# Tuning a minibinder against a Corynebacterium YbjN domain-containing protein

The binder covers a surface made mostly of β-strands on a YbjN domain-containing protein from Corynebacterium. Nonpolar side chains mingle there with polar and charged ones, and acidic loops lie at the edges.

Target sequence: MAWFFNKKERPTAGPQLYPVTCEAVVSAIRAKGGDVHIDDAGFATTDVDGISVIIADSDNCVMLSVLTTADARIDDSPCDADRWVTAFNVNCIGPVMFTTTQPIDGHNATIVHADYRILGSPFALTEEQLTAEVVFGVNAVTEAIRGYIEGFDVGQSPWD

Starting binder: MKEYVYSLKKKAEEASSPEEKISILREAVKNTRESKDISPEILFLITFIFRLNFSPEELAEAYS

The binder has 64 residues in four helices. Helix 3 lies across the target's strands, helix 1 sits by target A41 and F43, and helices 2 and 4 approach target P103. All structures and binding outcomes here are computed, and none is measured. Each round swaps binder residues in the current lead, the best design so far, which is initially the starting binder.

## Round 1: Y6R and K9I

With Y6R and K9I in helix 1, the modelled interface deteriorates. Originally, Y6 rests against target A41 and K9 against target F43. The variant cannot be placed reliably, so its contacts offer no explanation.

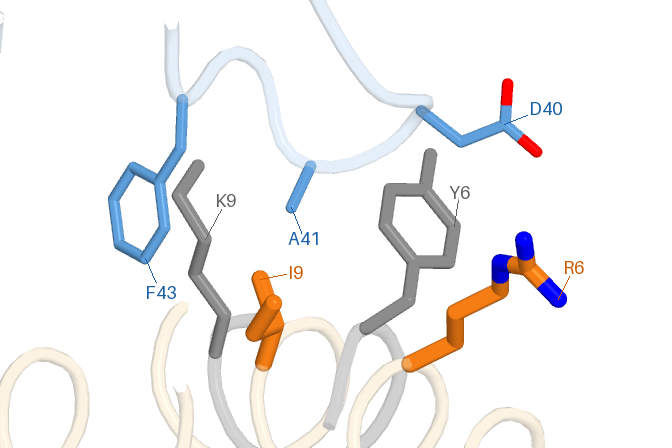
Y6R and K9I near target D40, A41 and F43, with old side chains gray, new ones orange and target residues blue. In every panel, a dashed line is a polar contact in that particular model; the text goes by what most predictions agree on, which may be fewer bonds.

## Round 2: Y6K and K9R

Y6K and K9R are predicted to improve binding, and this design becomes the current lead. K6 lies against target D40. R9 keeps the contact with target F43 and adds hydrogen bonds to the backbone of target A41 and G42, plausibly anchoring helix 1. Binder L45 also shifts from target F43 to D39, D40 and A41.

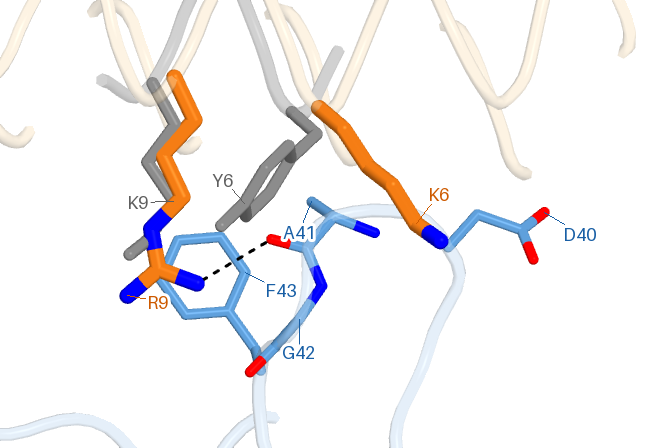
K9R and Y6K beside target D40, A41, G42 and F43.

## Round 3: R9H and F48R

The modelled interface deteriorates sharply with R9H and F48R. H9 still bonds to target A41 but not G42. In helix 3, R48 bonds to the backbone of target S65 but gives up phenylalanine's contacts with target A56 and M63. Putting a charge into this largely nonpolar patch is probably costly.

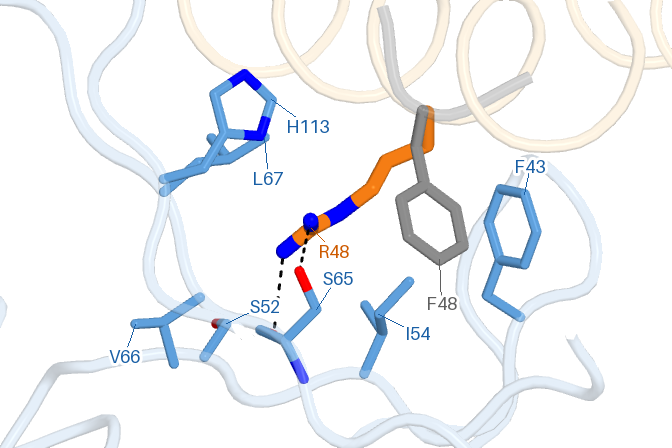
F48R among target F43, I54, S65 and L67.

## Round 4: R9M and L52V

R9M and L52V are predicted to destabilize the complex greatly. Both positions still touch target F43, but methionine cannot make arginine's hydrogen bonds to the target backbone. That loss may matter, as may shortening the side chain at 52.

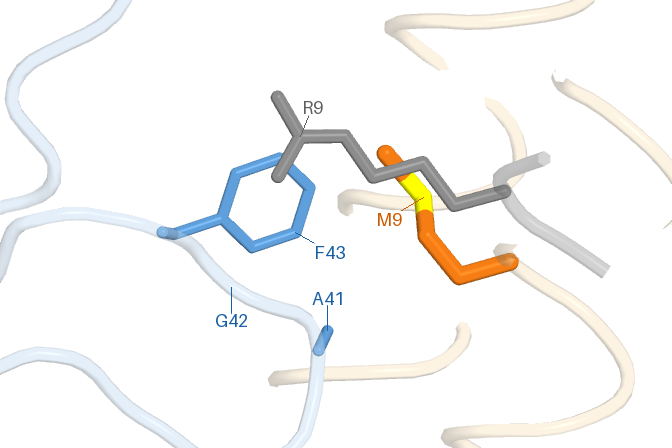
R9M beside target A41, G42 and F43.

## Round 5: R9K and L52N

Predicted binding is severely impaired by R9K and L52N. K9 bonds to target A41 but loses G42, while the polar N52 leaves target F43. Keeping a positive charge at 9 is not enough in this pairing.

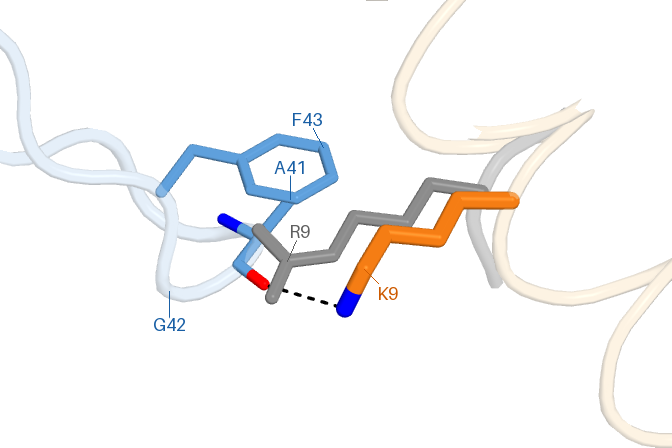
R9K beside target A41, G42 and F43.

## Round 6: V5R and F44N

V5R with F44N is predicted to impair binding. R5 keeps valine's contact with target A41 and gains a salt bridge to target D40. In helix 3, N44 bonds to the backbone of target L67 but loses the ring's contacts with target T68, T69 and I111. The new polar links apparently do not repay the pair's cost.

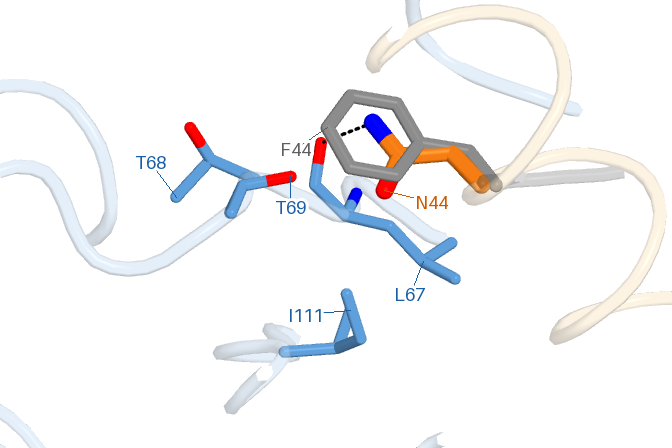
F44N near target L67, T68, T69 and I111.

## Round 7: F44N and F50L

F44N and F50L leave the modelled interface about as good as before, and the current lead stays. N44 again trades broad contact for a bond to target L67, and L50 only grazes target Q102, which F50 lay against. F44N can thus be tolerated, hinting that V5R contributes to the previous decline.

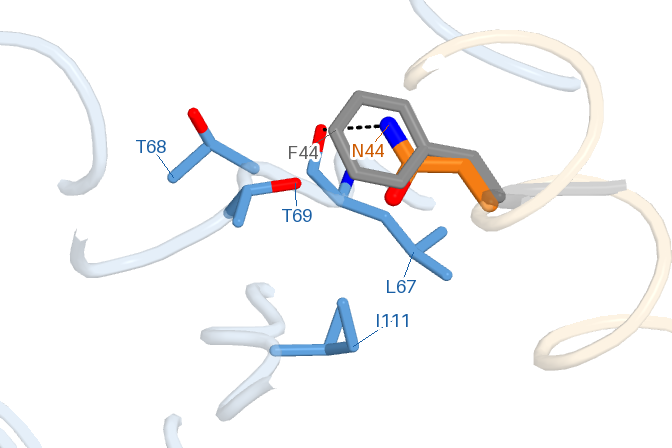
F44N alongside target L67, T68, T69 and I111.

## Round 8: R9K and T32I

R9K and T32I are predicted to destabilize the complex. In helix 2, I32 settles against target I104, which threonine only brushed. K9 touches target A41 and F43 but loses arginine's backbone hydrogen bonds, a likely source of the decline.

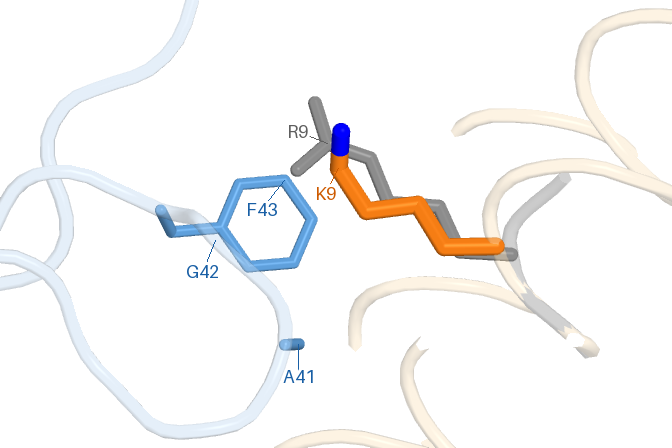
R9K next to target A41, G42 and F43.

## Round 9: T47F and Y63W

T47F and Y63W bring a large deterioration in the modelled interface. F47 exchanges threonine's contact with target L67 for Q102. In helix 4, W63 abandons tyrosine's hydrogen bonds to target T101 and Q102 and its contact with P103. Binder R33 and F50 also lose their hold nearby, suggesting that the bulkier pair disrupts this whole edge.

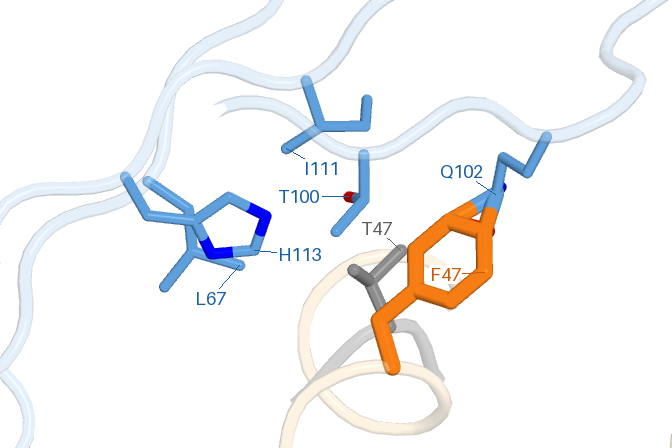
T47F among target L67, T100, Q102, I111 and H113.

## Round 10: R9K and F48K

Together, R9K and F48K are predicted to impair binding heavily. K9 again lacks the backbone bonds. K48 bonds to target S65 but loses A56 and M63, while binder R51 loses its bonds to target S65 and H113. As in round 3, a positive charge at 48 seems to unsettle its neighbour.

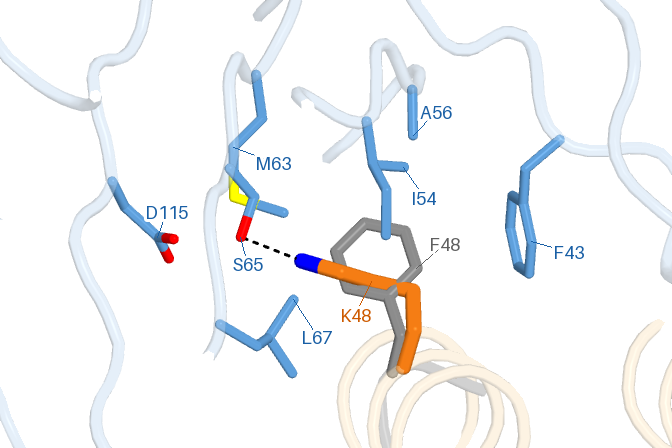
F48K among target F43, I54, A56, M63 and S65.

## Round 11: R33S and L45Y

The modelled interface deteriorates with R33S and L45Y. Y45 touches target D39, D40 and A41, just as leucine does. S33 keeps the backbone bond to target D105 and adds G106, but leaves P103. Binder Y63 also loses its bond to target Q102. These mixed changes reveal no clear cause.

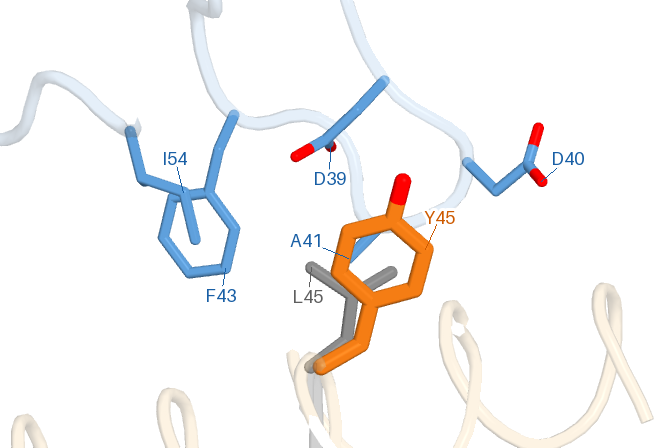
L45Y beside target D39, D40 and A41.

## Round 12: T32L and P40Q

T32L and P40Q are predicted to stabilize the complex, and both enter the current lead. L32 rests on target P103, a nonpolar ring suited to leucine, where threonine made only glancing contact. Q40 in helix 3 skims target T69, whereas proline had no lasting partner. Either swap could supply the gain.

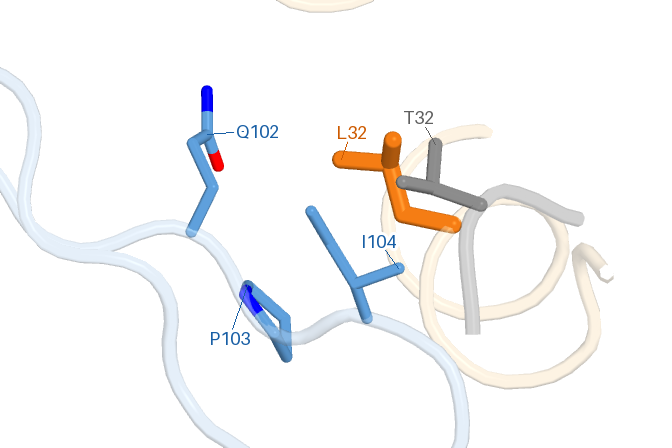
T32L near target Q102, P103 and I104.

## Round 13: N31V and F48M

Predicted binding is essentially unchanged by N31V and F48M, so neither is kept. Position 31 stays clear of the target. M48 retains target F43, I54 and S65, exchanging A56 and M63 for L67. A flexible, uncharged side chain appears acceptable here.

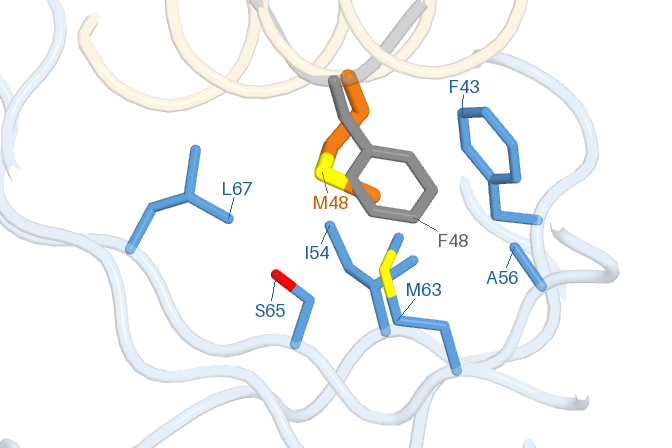
F48M among target F43, I54, A56, M63, S65 and L67.

## Round 14: I49V and F50N

I49V and F50N are predicted to destabilize the complex substantially. V49 still meets target F43, but N50 has little of phenylalanine's contact with target Q102. L50 also lost most of that contact in round 7 without an overall penalty, so asparagine's polarity or the smaller residue at 49 may be responsible.

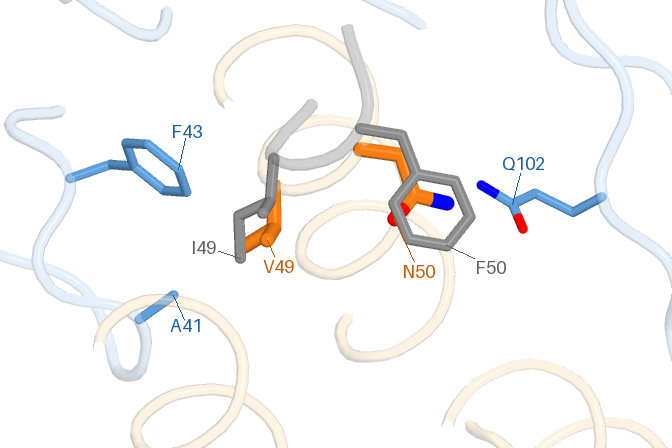
F50N and I49V near target A41, F43 and Q102.

## Round 15: R33P and R51L

R33P with R51L is predicted to impair binding. P33 still touches target P103 but loses the backbone bond to D105. L51 meets target F98 and T100 and removes a positive charge near target R117, but forfeits the hydrogen bond to H113 and the salt bridge to D115. The lost polar links probably outweigh any relief from repulsion.

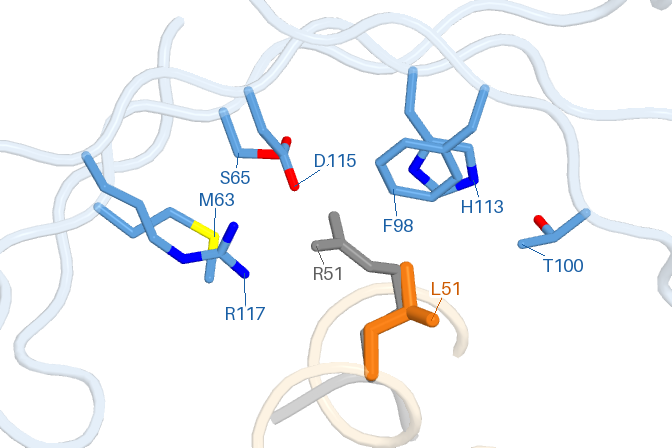
R51L among target F98, T100, H113, D115 and R117.

## Round 16: I42A and F48M

The modelled interface improves with I42A and F48M, and both are kept. In helix 3, A42 gives up isoleucine's faint contact with target D40, while M48 sits as in round 13. That earlier tie suggests a role for I42A, perhaps by removing nonpolar bulk beside an acid, though the contacts do not settle it.

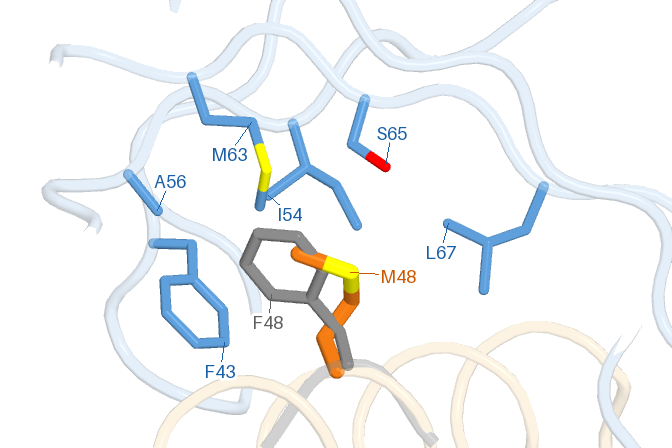
F48M surrounded by target F43, I54, A56, M63, S65 and L67.

## What this target wants from a binder

The best design carries Y6K, K9R, T32L, P40Q, I42A and F48M. It has a confidently modelled interface and is predicted to bind far better than the starting binder.

Final binder: MKEYVKSLRKKAEEASSPEEKISILREAVKNLRESKDISQEALFLITMIFRLNFSPEELAEAYS

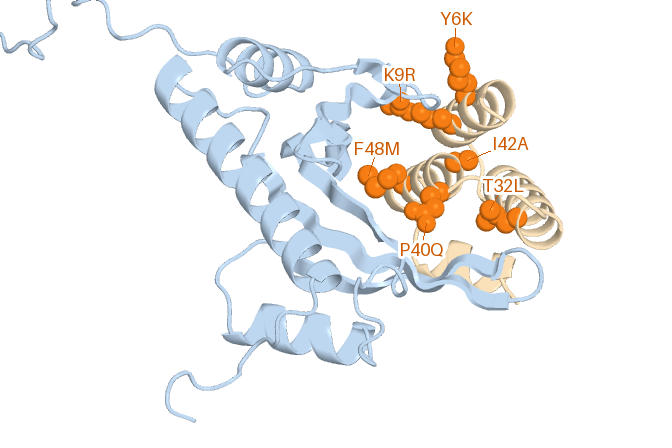
The final complex, with the target pale blue, the binder pale orange and side chains that differ from the start as orange spheres.

Because the swaps come in pairs, single-position preferences are inferences. The predictions favor a largely nonpolar helix 3: binder L43 by target I104 and I111, methionine or phenylalanine at 48 by target F43 and I54, and I49 and L52 against target F43. Binder F44 covers target L67 through T69, though asparagine can be tolerated there.

Around this core, they favor arginine at binder position 9 for the backbone of target A41 and G42, and at 51 for target H113 and D115. A small T47 and the hydroxyl-bearing Y63 suit target Q102. Leucine at 32, glutamine at 40 and alanine at 42 accompany predicted gains, although L32's contact does not persist in the final model.

The predictions argue against replacing R9, placing a positive charge at 48, enlarging 47 and 63 together, or putting asparagine at 50 or 52.